This site on an arylesterase from Pseudomonadota posed a problem of mixed chemistry: its helices and loops put greasy side chains right beside charged groups and exposed backbone. A binder had to cover the nonpolar patches without stranding their polar neighbours. All structures and binding effects here were model predictions, and none should be taken as an experimental finding.

Target sequence: MFVMFAVFTVFTFTTLPAYSASKTILVLGDSLSAEYGLARGKGWVTLLEQGLQQKKIPATVINASISGDTTSGGKARLGTLLEKHHPDVVIIELGGNDALRGLSLKASEDNFKAMIDMVKAQHSKVLLAGMRIPPNYGPDYSERFFFMYGKLAKANKIALVPFLLEGIAEKESLFQPDRIHPIAEAHPAILNNVWPHLLPLLGK

Starting minibinder, 81 residues: EEIDLDSAYAELFLRIDDDDDDDDDDDRILTQTVRLIGPSGRVRTYRIRVRRKGGKMTPADPNTTEEDIEFLEKVLDRFSL

In silico complex, binder last:
């Protein structure tokens, strides 16, 4: 007498929530975006994710930032990142390391232009994060570095954060002991500098 | 005598020492001044004259050595964004 083993499978009906269309935001930055010297989740990019959820904006944030990265490094990586993630918006936060090393501003500008062209070729939007460097580098180089961002944004018709560290850069108490990296408590203000320029790119 | 980079901070100063009036600024003579400040407040100042070409640094005068360039690269890597 063979006992037939009946596998009883219970199908439960579960309703999954309707998935809303979601935007993908790629952050291509340096240590200012990579949470250098911060407890995990204290950087402005993580605060951006939280803020998008609080505003009920369906979006995915991909943080591809690398501490120490230059415009050359970002340019070299961007093609693969675009292919992998197909972002709707790319936030470019680079150039500070180019300037700290005194690199050619023409070379930095050409690298930014190449990255902007790559993003636009996918019909995606660019938000460029403007930066300043200390006057230690002389007024000519420092001013030309800052004005490069505005020039790129105007010529390429892209969105611009005029200065990522606006309201922070003058306050020594908002920097880590290295005097280069903002402390965690400064990162909400960094996000506030970004918000007004990012939200229109998300249709809001 | 040497300040430990892991426990210090730096003030970086850059001077472009040559007059280059064309569009290509990718080959320059620079003086990089580094002030390292240790935890006790001790300061060491380094003035390193380099030729920067294509992002590469080489000694720009007889008093600058390849070891000075290696030191400057470590400083720039440690105190980078």
């Amino acid at each position: 007498m063979f006992v037939m083993f009946a596998v009883f499978t219970v199908f439960t009906f579960t309703t999954l929530p309707a998935y809303s269309a979601s935007k993908t935001i790629l952050v291509l930055g340096d240590s200012l975006s990579a949470e250098y010297g911060l407890a995990r989740g204290k950087g402005w990019v993580t605060l951006l994710e939280q803020g998008l959820q609080q505003k009920k904006i369906p979006a995915t944030v991909i943080n591809a930032s690398i501490s120490g990265d230059t415009t050359s490094g970002g340019k070299a990586r961007l093609g693969t990142l675009l292919e992998k993630h197909h972002p709707d918006v790319v936030i470019i936060e680079l150039g500070g390391n180019d300037a700290l090393r005194g690199l050619s501003l023409k070379a930095s500008e050409d690298n930014f232009k190449a990255m902007i062209d790559m993003v636009k070729a996918q019909h995606s939007k660019v938000l460029l994060a403007g930066m300043r460097i200390p006057p230690n580098y002389g007024p000519d180089y420092s001013e030309r570095f800052f004005f490069m961002y505005g020039k790129l944004a105007k010529a390429n018709k892209i969105a611009l954060v005029p200065f990522l560290l606006e309201g922070i850069a003058e306050k020594e108490s908002l920097f880590q002991p290295d005097r280069i990296h903002p402390i965690a408590e400064a990162h909400p203000a960094i996000l506030n500098n970004v918000w007004p320029h990012l939200l229109p790119l998300l249709g809001k | 005598e040497e300040i430990d980079l892991d426990s210090a901070y730096a003030e970086l100063f850059l001077r472009i020492d040559d007059d280059d009036d064309d569009d290509d600024d990718d080959d320059r003579i620079l003086t990089q001044t580094v002030r390292l400040i240790g935890p006790s407040g001790r300061v060491r100042t380094y003035r390193i004259r380099v030729r920067r070409k294509g992002g590469k640094m080489t000694p720009a005068d007889p008093n600058t050595t390849e070891e000075d360039i290696e030191f400057l690269e470590k400083v720039l890597d440690r105190f980078s964004l």

At the start, the binder's first strand lay against target N136, Y137, D178 and R179, while its helix formed salt bridges with target R101. Its C-terminal residue, L81, sat among target L32, G96, L100 and I180. Each design was made from the running best and compared with it.

G55W was predicted to make the binder bind far worse. Binder G55, in a loop, had only grazed target L103, and with tryptophan there the model could not place the binder reliably. The large, rigid ring may not have fitted, although no contacts were available to confirm this. The starting design remained the running best.

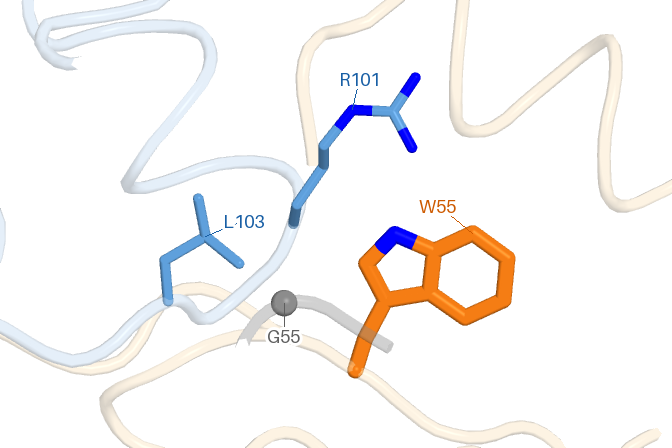
G55W laid onto the earlier design's pose near target R101 and L103, with the old residue in gray, the new side chain in orange and target residues in blue. In every panel, a dashed line is a polar contact in that particular model; some don't hold up in repeat predictions, and the text doesn't count them.

The R52L variant was expected to bind more tightly than the running best. On the binder's third strand, both the old arginine and the new leucine rested against target L103. Leucine probably suited this nonpolar partner because it offered a hydrocarbon surface with no charge to keep solvated. R52L was carried forward.

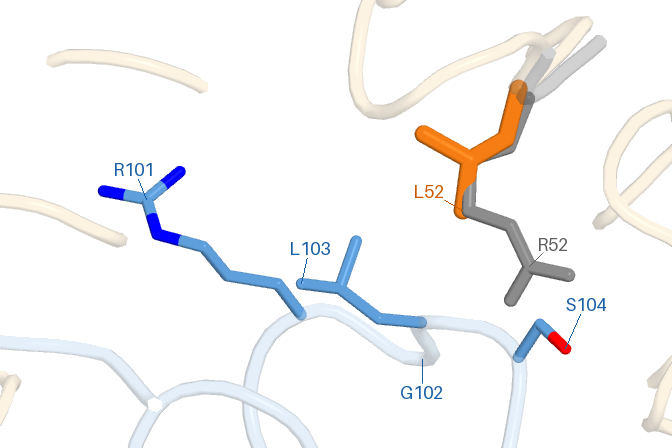
R52L with target R101, G102, L103 and S104.

For R28Y, the computed call was worse. Binder R28, on the second strand, had hydrogen-bonded to the backbone of target G102 and L103. Tyrosine bonded to the backbone of G102 and S104 instead, and leaned on S104. Its hydroxyl was plausibly a poorer match for this stretch than arginine's charged group, which can donate to several carbonyls. R28 stayed.

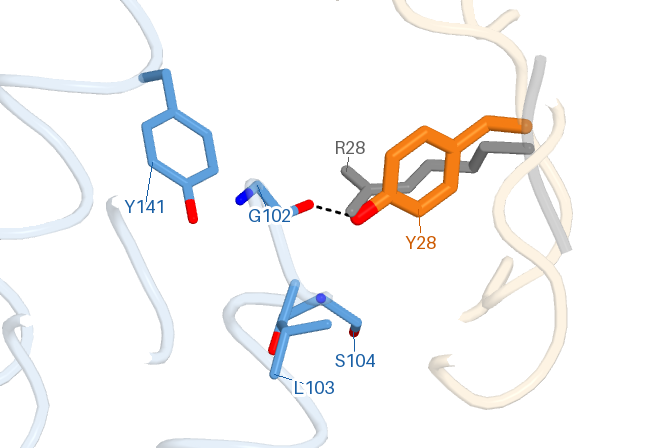
R28Y with target G102, L103, S104 and Y141.

With F13M, the modelled interface bound less well. Binder F13, on the first strand, had lain against target N136, which methionine scarcely reached. Binder Y9 also lost its packing on target D178, and binder L12 its packing on target Y137. The flat phenyl ring may have steadied the strand in a way that a flexible chain could not. The change was dropped.

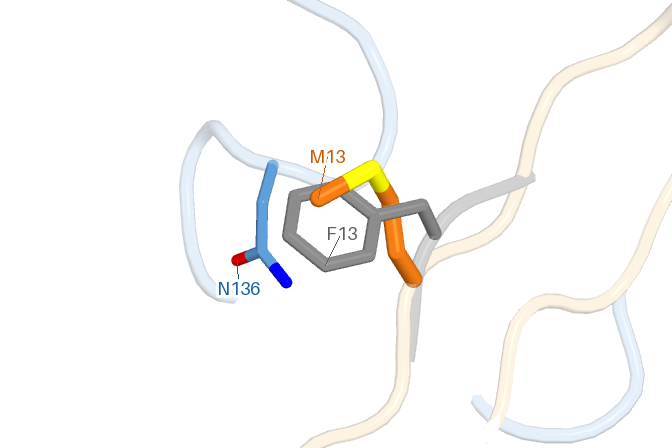
F13M beside target N136.

S80T weakened the binder's predicted hold on the target. Binder S80, in the C-terminal loop, had used its backbone to hydrogen-bond to target H181. Threonine preserved that bond and added one to target N97, so the contacts did not explain the decline. Serine was retained.

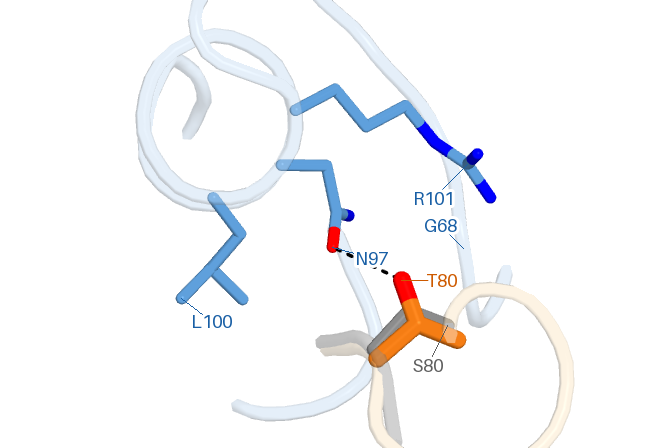
S80T with target G68, N97, L100 and R101.

The F79I variant was expected to bind less tightly than the running best. Either side chain at this binder loop position packed against target I180, and in the variant binder R28 also settled against target S104. The smaller, branched isoleucine may have covered I180 less well than a broad ring, though no partner was lost. F79 was kept.

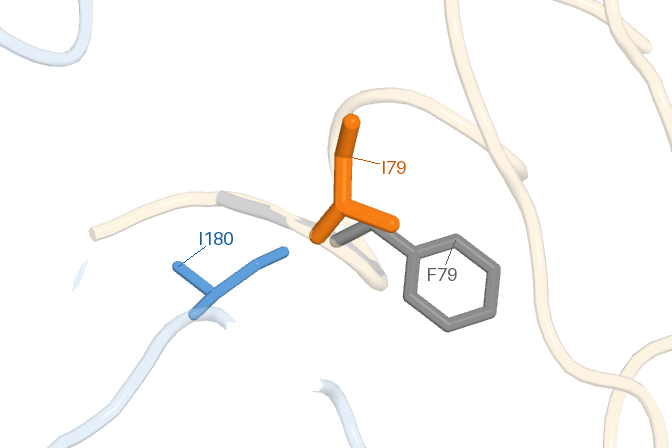
F79I beside target I180.

L14V drew a prediction of weaker binding. Binder L14, on the first strand, had rested on target Y137, and valine touched both Y137 and G102. Binder R28 and L30 gained packing on target S104 and G102, respectively. The added contacts left the loss unexplained, although leucine's longer reach may have fitted the tyrosine ring better. The running best was unchanged.

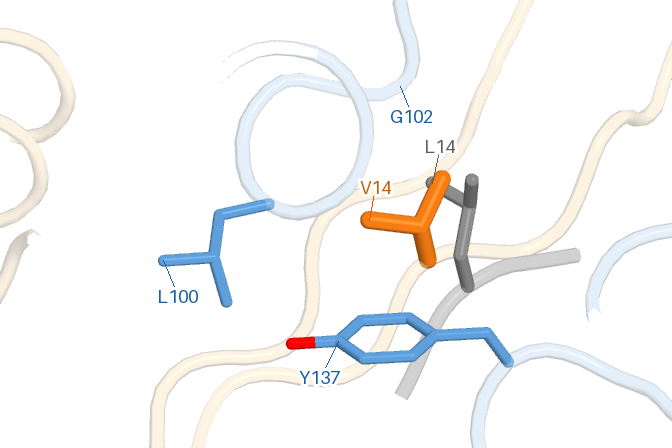
L14V with target L100, G102 and Y137.

For the F13H variant, the interface was computed to bind worse. Histidine packed on target N136, as phenylalanine had, and added a hydrogen bond to its backbone. Binder E11 gained a salt bridge with target R179 and binder R78 a hydrogen bond to target Y36, but binder L12 again lost its packing on target Y137. Together with F13M, this suggested that a large nonpolar ring mattered more here than added polar contacts. F13H was set aside.

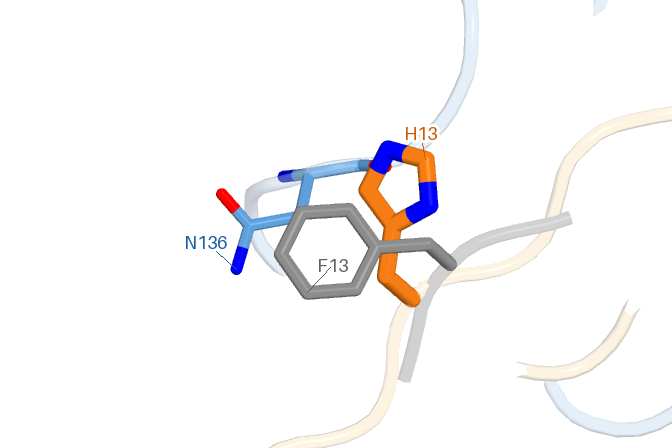
F13H beside target N136.

L81Y improved the binder's predicted binding. Like leucine, the terminal tyrosine packed against target L32, G96, L100 and I180, and its backbone kept the hydrogen bonds to target S31, G68 and N97. It also reached target D30 and M131, while binder Q32 gained a hydrogen bond to target Y137. The longer aromatic side chain probably filled the pocket more completely without disturbing the backbone anchor. It joined R52L in the running best.

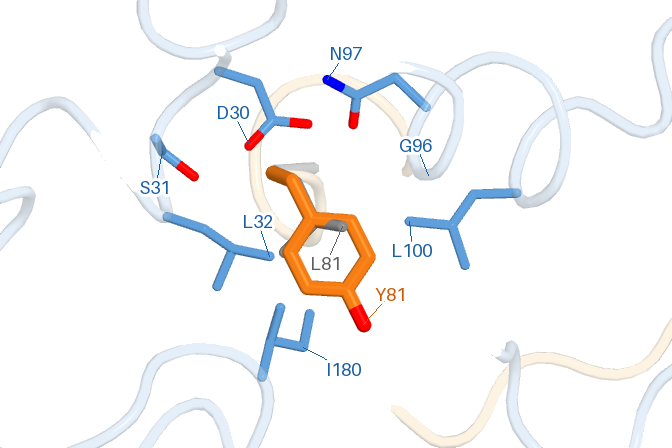
L81Y among target D30, S31, L32, G96, N97, L100 and I180.

The R28F variant was expected to bind far less tightly than the running best. Where arginine had bonded to the backbone of target G102 and L103, phenylalanine had no donor to offer, and no dependable pose emerged. Losing those bonds was a plausible cause, and the change was discarded.

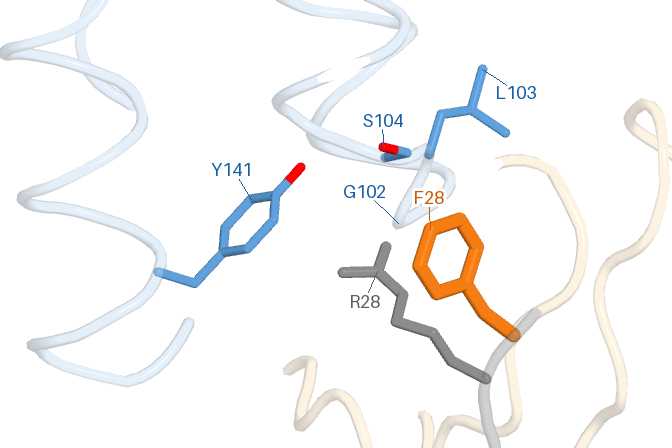
R28F with target G102, L103, S104 and Y141.

For R28M, the predicted call was far worse. Methionine lay against target L103 and S104 but lacked arginine's hydrogen bonds to the target backbone. Binder L14 gained packing on target G102, while binder Q32 lost its bond to target Y137. The substitutions at position 28 together pointed to a need for hydrogen-bond donors: tyrosine had one and cost less than either nonpolar residue. Arginine stayed.

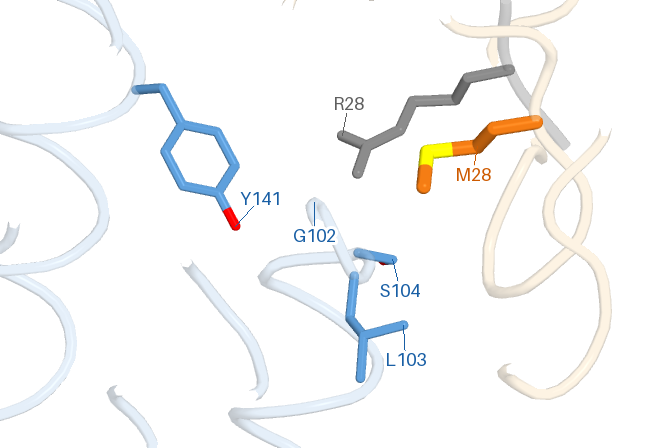
R28M with target G102, L103, S104 and Y141.

With G55E, the modelled interface bound better. Glycine had only brushed target L103, whereas glutamate packed against it and hydrogen-bonded to target S72. Unlike the bulky tryptophan, a slender, flexible side chain could apparently lay its hydrocarbon stem on the leucine and present its polar tip to the serine. G55E was carried forward with R52L and L81Y.

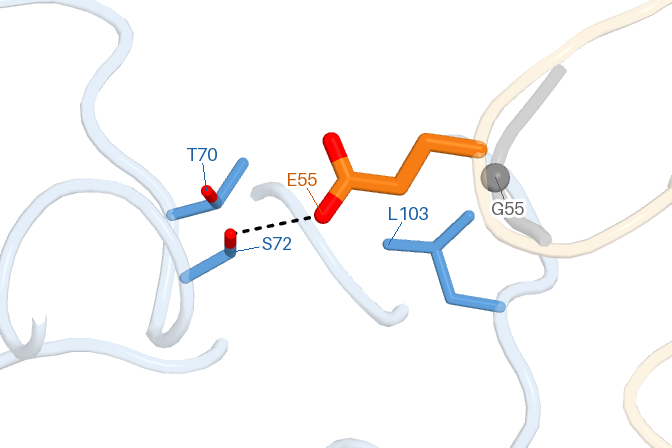
G55E with target T70, S72 and L103.

D21E left predicted binding about the same. Neither acid at this binder loop position made lasting contact with the target, so an extra methylene presumably had little to affect. D21 was retained.

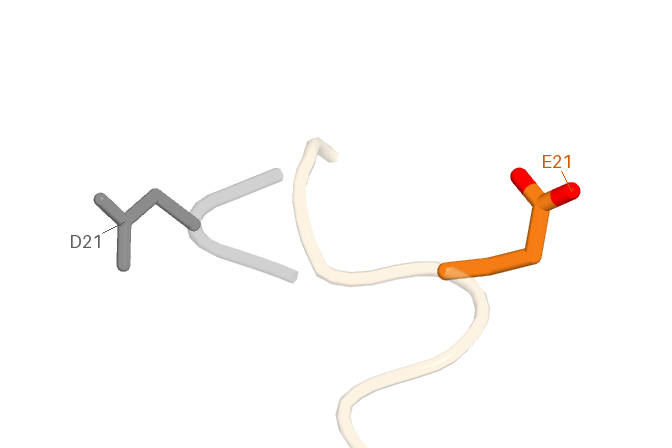
D21E, with the old binder laid onto the new pose and no target residue near enough to draw.

The F13D variant was expected to bind more weakly than the running best. Aspartate only skimmed target N136 and Y137, where phenylalanine had packed on N136. Binder L14 gained packing on target G102 and the backbone of binder D24 bonded to target S104, but binder Q32 lost its bond to target Y137, and binder D23 came close to the like charge of target D140. As with methionine and histidine, losing the phenyl surface was a likely cause. F13 stayed.

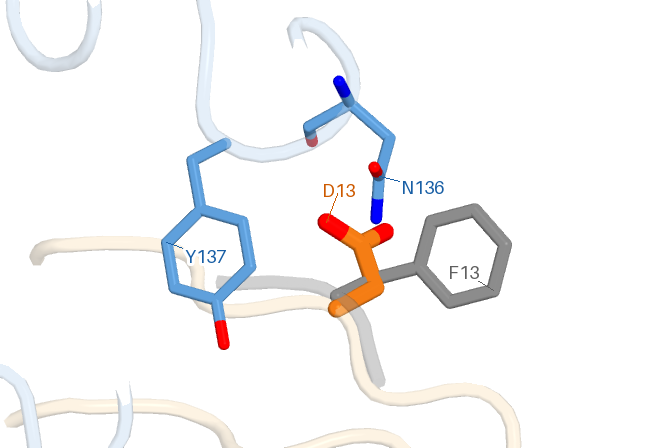
F13D with target N136 and Y137.

For S7D, the computed call was essentially no difference. Neither serine nor aspartate in this binder loop engaged the target steadily, which probably explained why the added charge mattered so little. The change was not adopted.

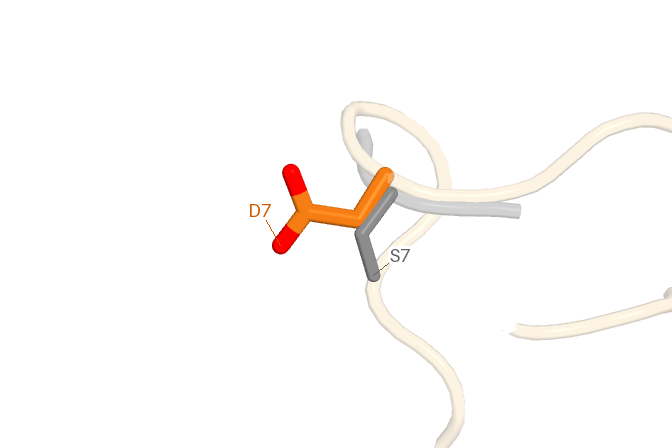
S7D, with no target residue near enough to draw.

The best design overall combined R52L, L81Y and G55E. It was predicted to bind far better than the start, and its interface was modelled with confidence.

Final sequence: EEIDLDSAYAELFLRIDDDDDDDDDDDRILTQTVRLIGPSGRVRTYRIRVRLKGEKMTPADPNTTEEDIEFLEKVLDRFSY

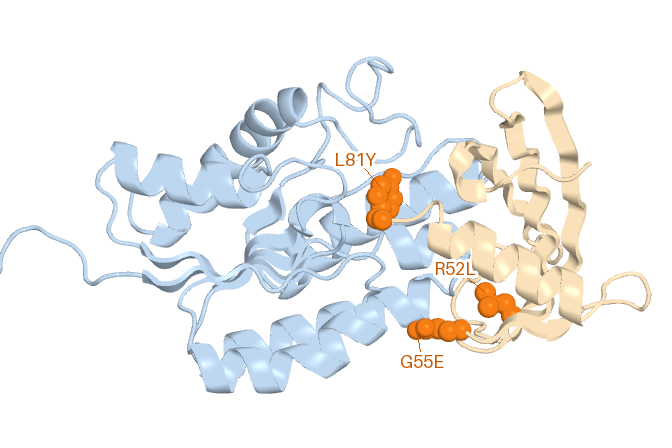
The final complex, with the target in pale blue, the binder in pale orange and the side chains that differ from the start as orange spheres.

The predictions favored a binder ending in tyrosine at 81, its ring reaching target D30 and M131 and its backbone bonded to target S31, G68 and N97. Beside it, they preferred serine at binder 80 and phenylalanine at 79, against target I180. Target L103 was best served by leucine at binder 52 and by glutamate at 55, which also reached target S72. The target backbone around G102 called for arginine at binder 28, and target N136 and Y137 for phenylalanine at binder 13 and leucine at 14. The final interface also included salt bridges from binder D77 to target R101 and binder D23 to target R144, though neither position was varied.

The predictions argued against nonpolar residues or tyrosine at binder 28, tryptophan at 55, smaller or more polar replacements at 13, and the beta-branched residues tried at 14, 79 and 80. The changes at 7 and 21, away from the target, made little computed difference, and extra contacts alone were no guarantee of better predicted binding.